The target, a DUF1292 domain-containing protein from a Bacillota bacterium, offers a surface made of a helix, neighbouring strands and nearby loops. Hydrophobic side chains lie there among lysines and acidic groups, and a nanobody covers the area with its three binding loops, CDR1, CDR2 and CDR3.

Target sequence: MGENKTIKIFDENGVEKEVEVIAYFTLAMNNKDYLIYTENKTDANGNVEVYTSEVAHRDDNTTELLGVDDDNVWAEIKKVMIEIAKDGE

Starting nanobody: QVQLVESGGGLAKPGGSLRLSCVATGTLSDSNDWGWYRQAPGKDRELVAEIDSDGIAKYADSVKGRFTISRDDAKNAVYLQMSDLKSEDTAVYYCNIIDVSQTGGLLRADKYWGQGTRVTVSS

Backbone model:
Amino acid sequence: MGENKTIKIFDENGVEKEVEVIAYFTLAMNNKDYLIYTENKTDANGNVEVYTSEVAHRDDNTTELLGVDDDNVWAEIKKVMIEIAKDGE
Amino acid sequence: QVQLVESGGGLAKPGGSLRLSCVATGTLSDSNDWGWYRQAPGKDRELVAEIDSDGIAKYADSVKGRFTISRDDAKNAVYLQMSDLKSEDTAVYYCNIIDVSQTGGLLRADKYWGQGTRVTVSS
Repeated sequence: MGENKTIKIFDENGVEKEVEVIAYFTLAMNNKDYLIYTENKTDANGNVEVYTSEVAHRDDNTTELLGVDDDNVWAEIKKVMIEIAKDGE
Repeated sequence: QVQLVESGGGLAKPGGSLRLSCVATGTLSDSNDWGWYRQAPGKDRELVAEIDSDGIAKYADSVKGRFTISRDDAKNAVYLQMSDLKSEDTAVYYCNIIDVSQTGGLLRADKYWGQGTRVTVSS
């Protein structure tokens, strides 16, 4: 992962956002790509909000971010997040 | 709020054994790694062993075959069985948790550290 890397994504209303990439990876279990990212906002407790999306590559060379709703996929994503958090000390 | 309490440190002779325990108070998610780290005088803290939620352990090369990490989720505890102790194992040993929880599409990672337990190995 490159330091301070940002990308532009589109929200559900088509509005462009610039986000910081925390991780981009492929899961072996389903051979799909995932993005962990942040808008660098904090919640009420001061924790940085971190989002995860599946990355869909479309025929017109555009990229769409999809929700993750499979618990087995979330379990693997959380393992990736644990490894990232170990390096953040 | 999670707090970690280590115990089981002390004085051992070379070739001896000690068992470290670490108990967490509070609530953990189902996705976490427990770890043991150590810091010898004048040296950087180093990973000794870690164990994930599936029970898969990893060890530093210096302790492979001598130390065993295990976890007991019912007791909210992790253990480090240390065998064939050597003088270079002398250090303060720290328990650590990295706990990842999920709410919808949001992730949260929390790190917790114990205050340490001293292990001294000397003839």

All structures and outcomes here are computed, and none rests on a binding measurement. Numbering runs sequentially along each chain and follows no antibody scheme. Mutated residues always belong to the binder, and the partners they touch belong to the target. Each mutant is built on and compared with the incumbent, the best design so far, which at first is the starting nanobody.

What happens with D54S+L107W? D54 in CDR2 forms a salt bridge with K79, while L107 in CDR3 packs against V50, W74 and M81 and shares a backbone hydrogen bond with V50. The modelled interaction gets much weaker. W107 keeps those contacts and adds I77 and K78, but S54 has no lasting partner. The lost charge pair, crowding by the tryptophan, or both could be responsible.

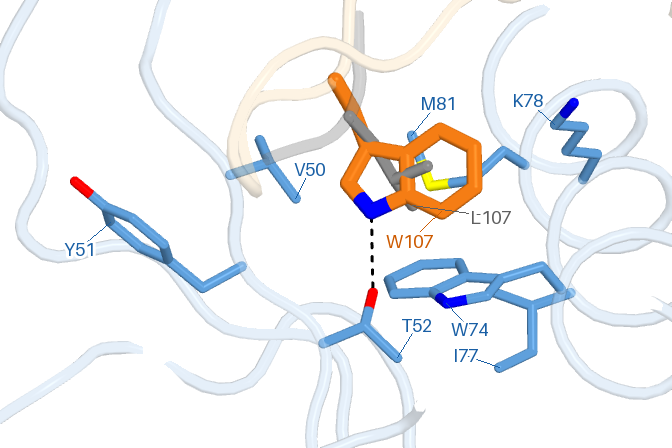
L107W beside target V50, W74, I77 and M81, with the old side chain gray, the new one orange and target residues blue. Here and below, any dashes link polar atoms that lie close in one sampled model; only those that persist from model to model count as bonds in the text.

How does S31E+V100W fare? S31 in CDR1 rests on K78, and V100 in CDR3 lies against K78, M81 and I82 on the helix. The pair is predicted to be strongly deleterious. No reliable binding arrangement emerges, so new contacts cannot be read. A glutamate could in principle suit a lysine, but tryptophan may be too large for the valine's place.

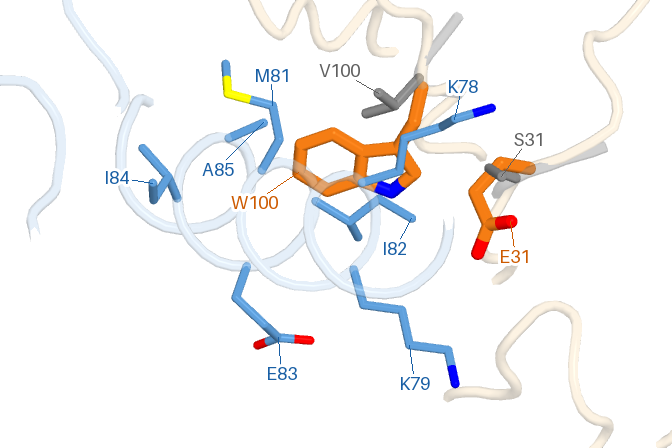
V100W and S31E laid onto the incumbent's pose, near target K78, M81 and I82.

What about L107Y+K111V? L107 occupies its hydrophobic site, and K111 in CDR3 touches A85, hydrogen-bonds to its backbone and forms a salt bridge with E89. This mutant is predicted to weaken binding greatly. Its placement on the target is uncertain. Tyrosine brings a rigid ring and a hydroxyl into greasy surroundings, while valine cannot make the lysine's polar contacts, and either might matter.

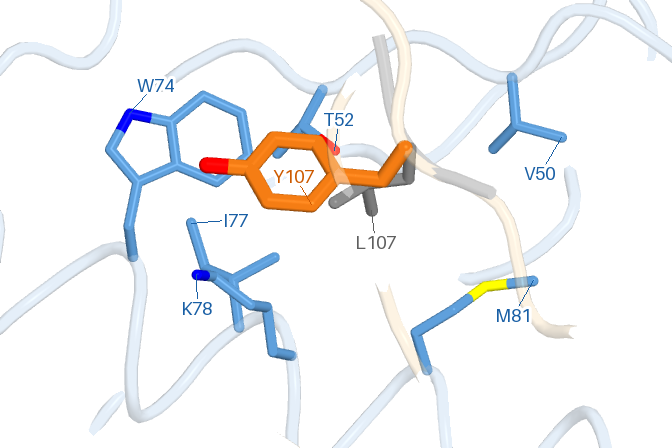
L107Y laid onto the incumbent's pose, near target V50, W74 and M81.

Where does V100F+K111Q lead? It replaces the valine on K78, M81 and I82, along with the lysine that reaches A85 and E89. Predicted binding falls steeply, and the model cannot settle on a complex. A second aromatic at position 100 raises the suspicion of limited room, though the lost charge could contribute.

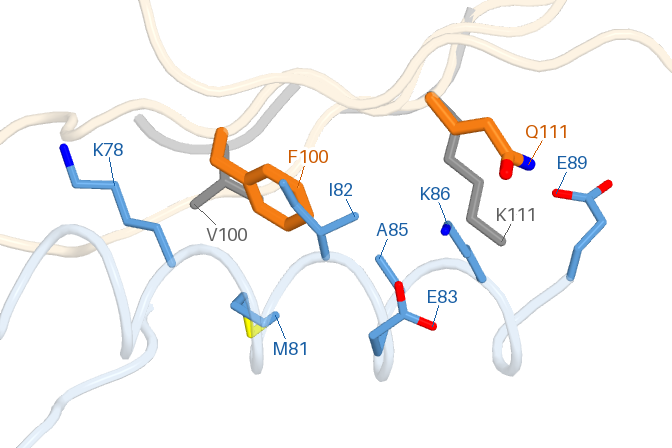
V100F and K111Q laid onto the incumbent's pose, near target M81, I82, A85 and E89.

What does D33Q+V100Y do? D33 in CDR1 touches I82 and forms a salt bridge with K86, close to the like-charged E83, and V100 sits on the same helix. The combination is predicted to be highly deleterious, with no trustworthy pose. All three aromatics at position 100 share this fate, which suggests a preference for something compact, although each came with another mutation.

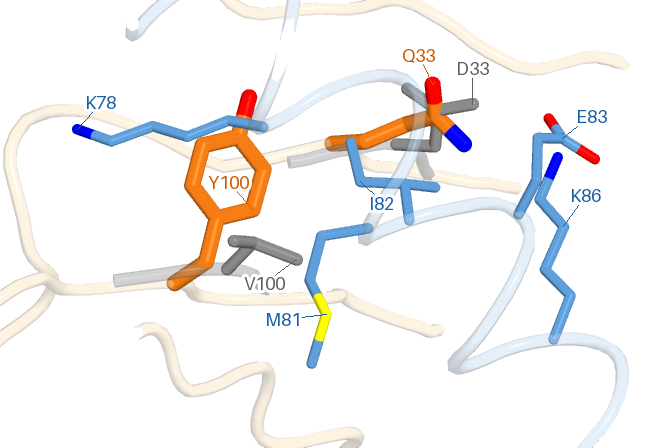
V100Y and D33Q near target K78, M81, I82 and K86.

How does the target receive N32H+L107F? N32 in CDR1 only grazes I82, whereas L107 lies against V50, W74 and M81. The modelled interaction becomes far weaker, and the binder finds no dependable position. Since N32 contributes little directly, the ring at 107 is the likelier cause, though histidine could disturb CDR1.

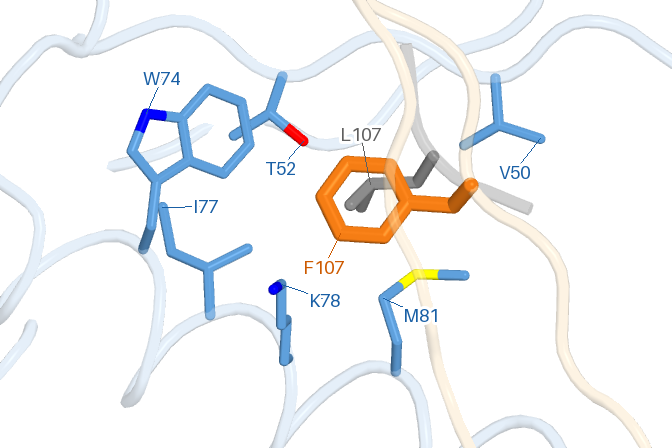
L107F near target V50, W74, I77 and M81.

What follows from Q102H+L106R, both in CDR3? Q102 leans on W74 and K78, and L106 on E49 and Y51. The pair is predicted to strengthen binding and becomes the incumbent. H102 stays on W74 and hydrogen-bonds to K78. R106 keeps the leucine's contacts and adds a salt bridge to D43, while binder L107 gains I36, T52 and I77. Arginine plausibly suits this acidic patch because its long stem can pack while its tip pairs with a carboxylate, but the two mutations share the credit.

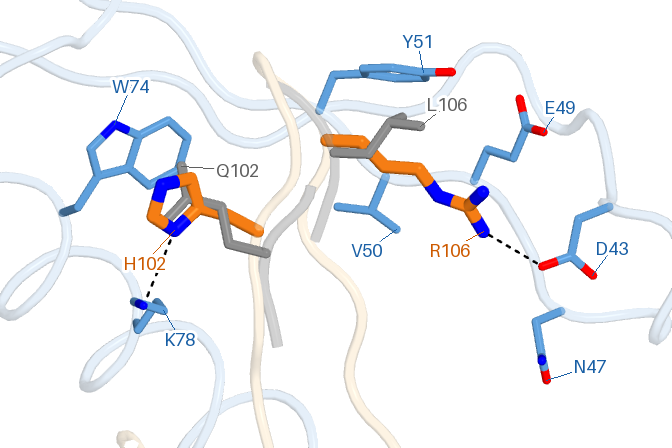
L106R and Q102H with target D43, E49, Y51, W74 and K78.

What is the effect of S31V+D33E? S31 touches K78, and D33 contacts I82 and pairs with K86. The change is predicted to be beneficial, and both mutations are carried forward. V31 covers A75 as well as K78, and E33 keeps the salt bridge, still near E83. Binder H102 now packs on K78 too, while L107 loses its packing on V50. Extra nonpolar contact from the valine may explain the gain.

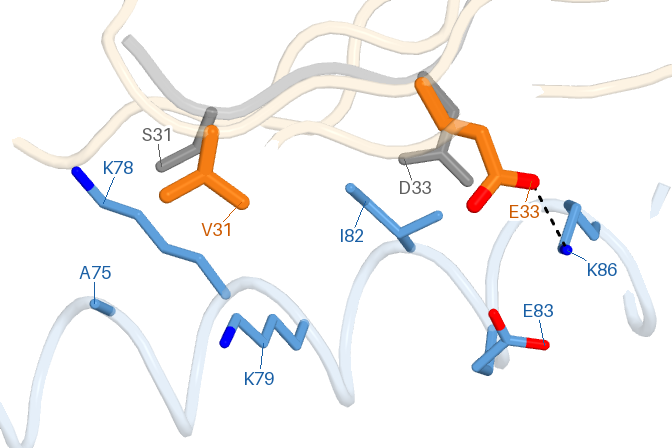
D33E and S31V with target A75, K78, I82, E83 and K86.

Does G105S+R108T alter anything? In CDR3, G105 makes a backbone hydrogen bond with T52, and R108 merely brushes D43 and N47. The modelled interaction gets stronger, making this the incumbent. S105 keeps the same bond and T108 has no persistent partner, so the contacts do not explain the result.

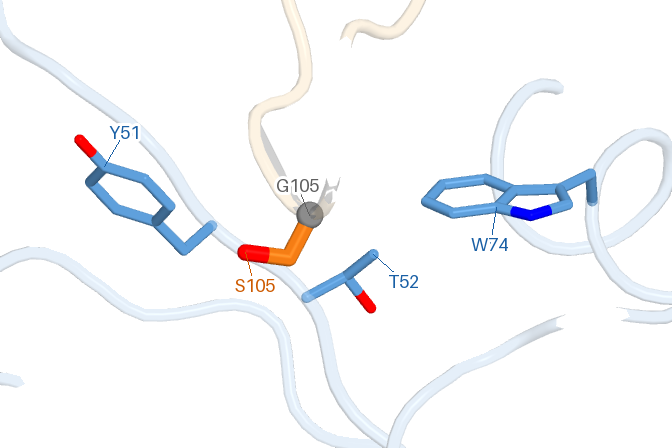
G105S beside target Y51, T52 and W74.

What comes of D30I+H102R? D30 in CDR1 forms a salt bridge with K78, and H102 packs on W74 and K78 while hydrogen-bonding to the lysine. The mutant is predicted to weaken binding. I30 makes no stable contact, R102 stays on W74 but brings positive charge close to K78, and binder L107 loses I77. Removing a lysine's acidic partner while adding a like charge probably costs attraction.

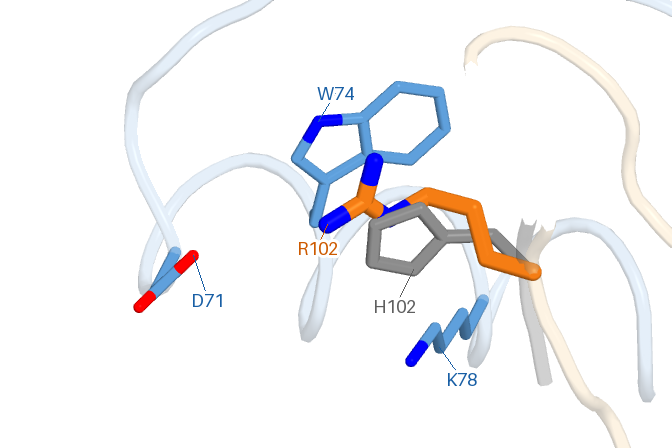
H102R near target D71, W74 and K78.

How about H102E+R106V? H102 touches W74 and K78, and R106, which packs on Y51, by now forms salt bridges with both D43 and E49. This is predicted to be severely deleterious. E102 gains a salt bridge with K78, but V106 retains only packing on E49 and Y51. Binder L107 also loses I36 and T52, and binder I98 loses A85. The new charge pair apparently cannot offset these losses.

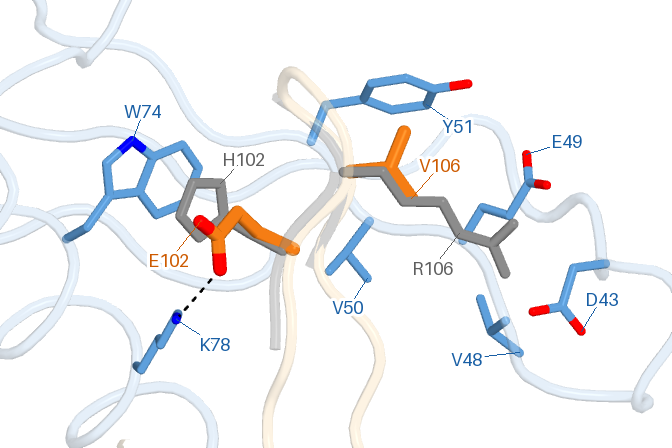
R106V and H102E with target D43, E49, Y51, W74 and K78.

What results from E33D+K111P? E33 touches I82 and pairs with K86, while K111 now contacts only A85, by packing and a hydrogen bond. The pair is predicted to be neutral, so the incumbent stays. D33 keeps the salt bridge and P111 has no regular partner. Binder V31 gains K79, but I98 loses I82 and A85, and H102 loses its hydrogen bond. The lysine at 111 seems dispensable here.

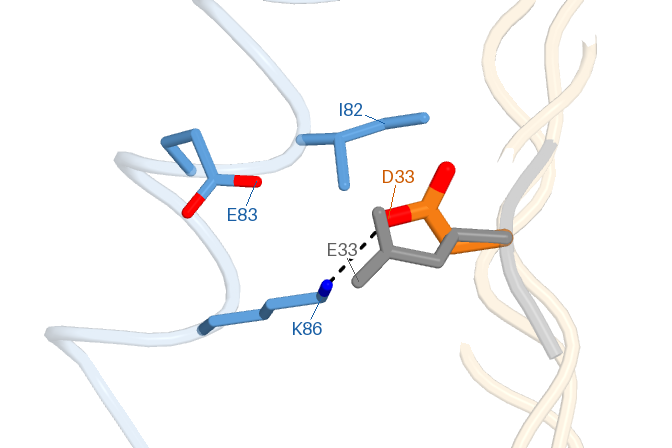
E33D beside target I82, E83 and K86.

And E33I+K111N, replacing the same partners of K86 and A85? Predicted binding is essentially unchanged. I33 packs on I82 with no salt bridge, and N111 hydrogen-bonds to E89. An acid at 33 both attracts K86 and repels E83, so removing it may roughly break even.

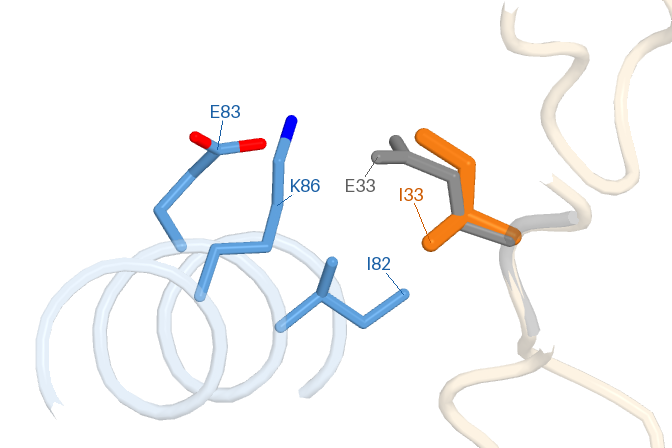
E33I beside target I82, E83 and K86.

What does E50Q+L107A bring? Binder E50 in CDR2 forms a salt bridge with K86, and L107 packs on I36, T52, W74, I77 and M81. The modelled interaction weakens sharply. Q50 still hydrogen-bonds to K86, and A107 keeps the backbone bond to target V50 but packs only on W74 and M81. Binder R106 loses D43, and A109 loses M81. Alanine probably leaves the site underfilled, and the lost charge may add to the cost.

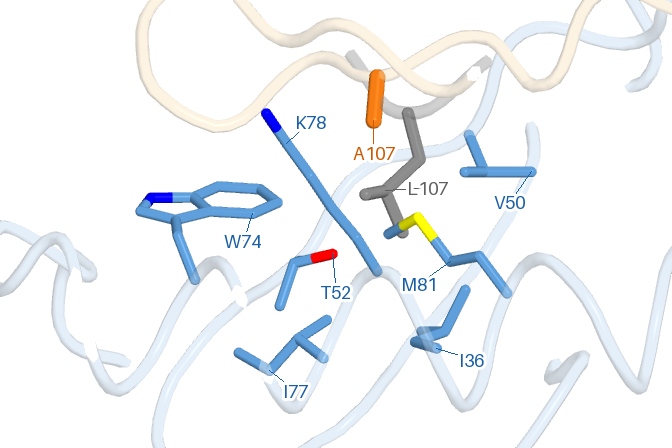
L107A among target I36, T52, W74, I77 and M81.

How does R106Y+L107A compare? It changes the arginine paired with D43 and E49, and the leucine in the hydrophobic site. It is predicted to weaken binding substantially. Y106 packs on E49 and Y51 without salt bridges, A107 again has only its backbone bond and two packing partners, and binder A109 loses M81. Together with the aromatic mutants, this suggests that position 107 needs a side chain of about leucine's size and shape.

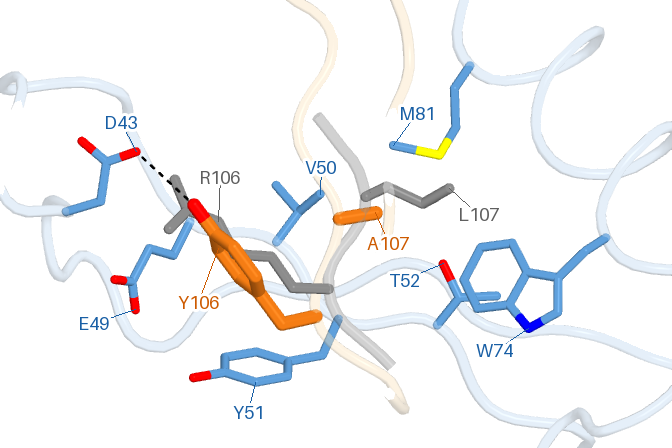
L107A and R106Y with target D43, E49, Y51, W74 and M81.

Which way does E33F+H102I go? E33 contacts I82 and K86, and H102 contacts W74 and K78. The mutant is predicted to be strongly deleterious. Both replacements pack on those same residues, but the salt bridge and hydrogen bond are gone. Since isoleucine was tolerated at 33, the likelier causes are phenylalanine's bulk or the loss of histidine.

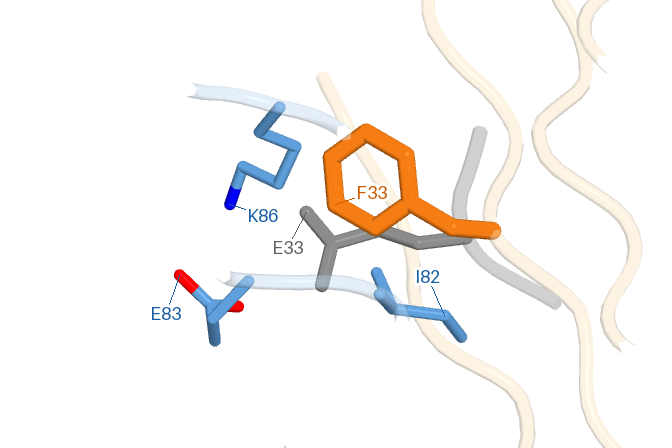
E33F beside target I82, E83 and K86.

What happens under D30H+E33L? The two acids form salt bridges with K78 and K86, respectively. The modelled interaction stays about level, and the incumbent remains. H30 has no consistent contact, and L33 packs on I82 and K86. Neither salt bridge appears essential, which points toward H102R as the cause of the earlier decline with D30I.

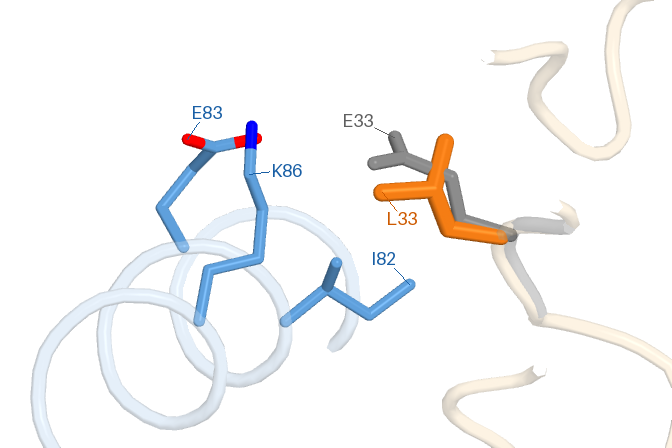
E33L beside target I82, E83 and K86.

What if S105G+R106L restores two starting residues? S105 bonds through its backbone to T52, and R106 pairs with D43 and E49. The reversal is predicted to weaken binding. G105 keeps the backbone bond, while L106 packs on E49 and Y51 with no salt bridges. Every replacement of this arginine has accompanied a decline, suggesting that its charge matters, though glycine's flexibility could contribute here.

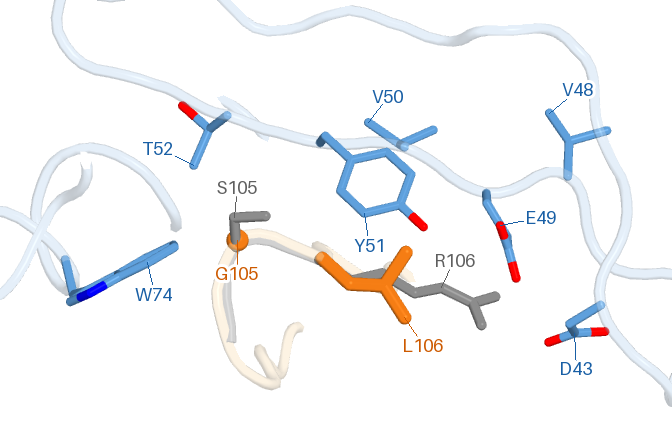
R106L and S105G with target D43, E49, Y51 and T52.

How does N32S+S105W turn out? N32 skims I82, and S105 makes its backbone bond with T52. The pair is predicted to be neutral and is not kept. S32 still only skims I82. W105 preserves the bond and spreads onto S53, L65, L66 and G67, while binder I98 loses A85. There seems to be room for a ring here, but the added contact brings no clear gain.

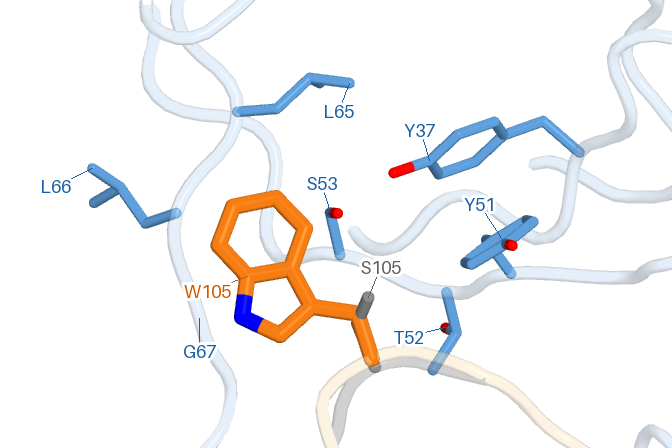
S105W near target T52, S53, L65, L66 and G67.

The best design overall carries S31V+D33E+Q102H+G105S+L106R+R108T. It is predicted to bind far more strongly than the starting nanobody, with a confidently modelled interface.

Final nanobody: QVQLVESGGGLAKPGGSLRLSCVATGTLSDVNEWGWYRQAPGKDRELVAEIDSDGIAKYADSVKGRFTISRDDAKNAVYLQMSDLKSEDTAVYYCNIIDVSHTGSRLTADKYWGQGTRVTVSS

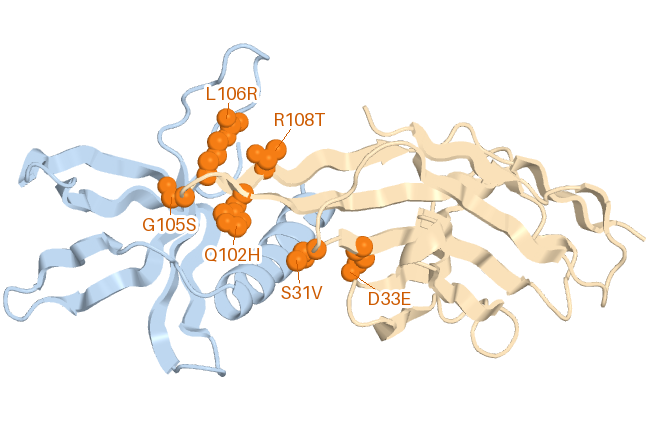
The whole final complex, with the target pale blue, the binder pale orange and the side chains that differ from the start as orange spheres.

The predictions favor a binder whose CDR3 carries the interface, with the caution that mutations were always tested in pairs. They favor leucine at 107 among target I36, W74, I77 and M81, a compact valine at 100 against the helix, and backbone hydrogen bonds from 105 and 107 to target T52 and V50. Around this core they favor arginine at 106 for target D43 and E49, and histidine at 102 for W74 and K78. Valine at 31, serine at 105 and threonine at 108 accompany predicted gains. The binder's acids at 50 and 54, facing target K86 and K79, are best retained, while positions 30, 32, 33 and 111 appear more forgiving.

The predictions argue against aromatic rings at 100 or 107, alanine at 107, an uncharged residue at 106 and a positive charge beside target K78. On this surface, matching size and charge appears to count for more than enlarging the contact area.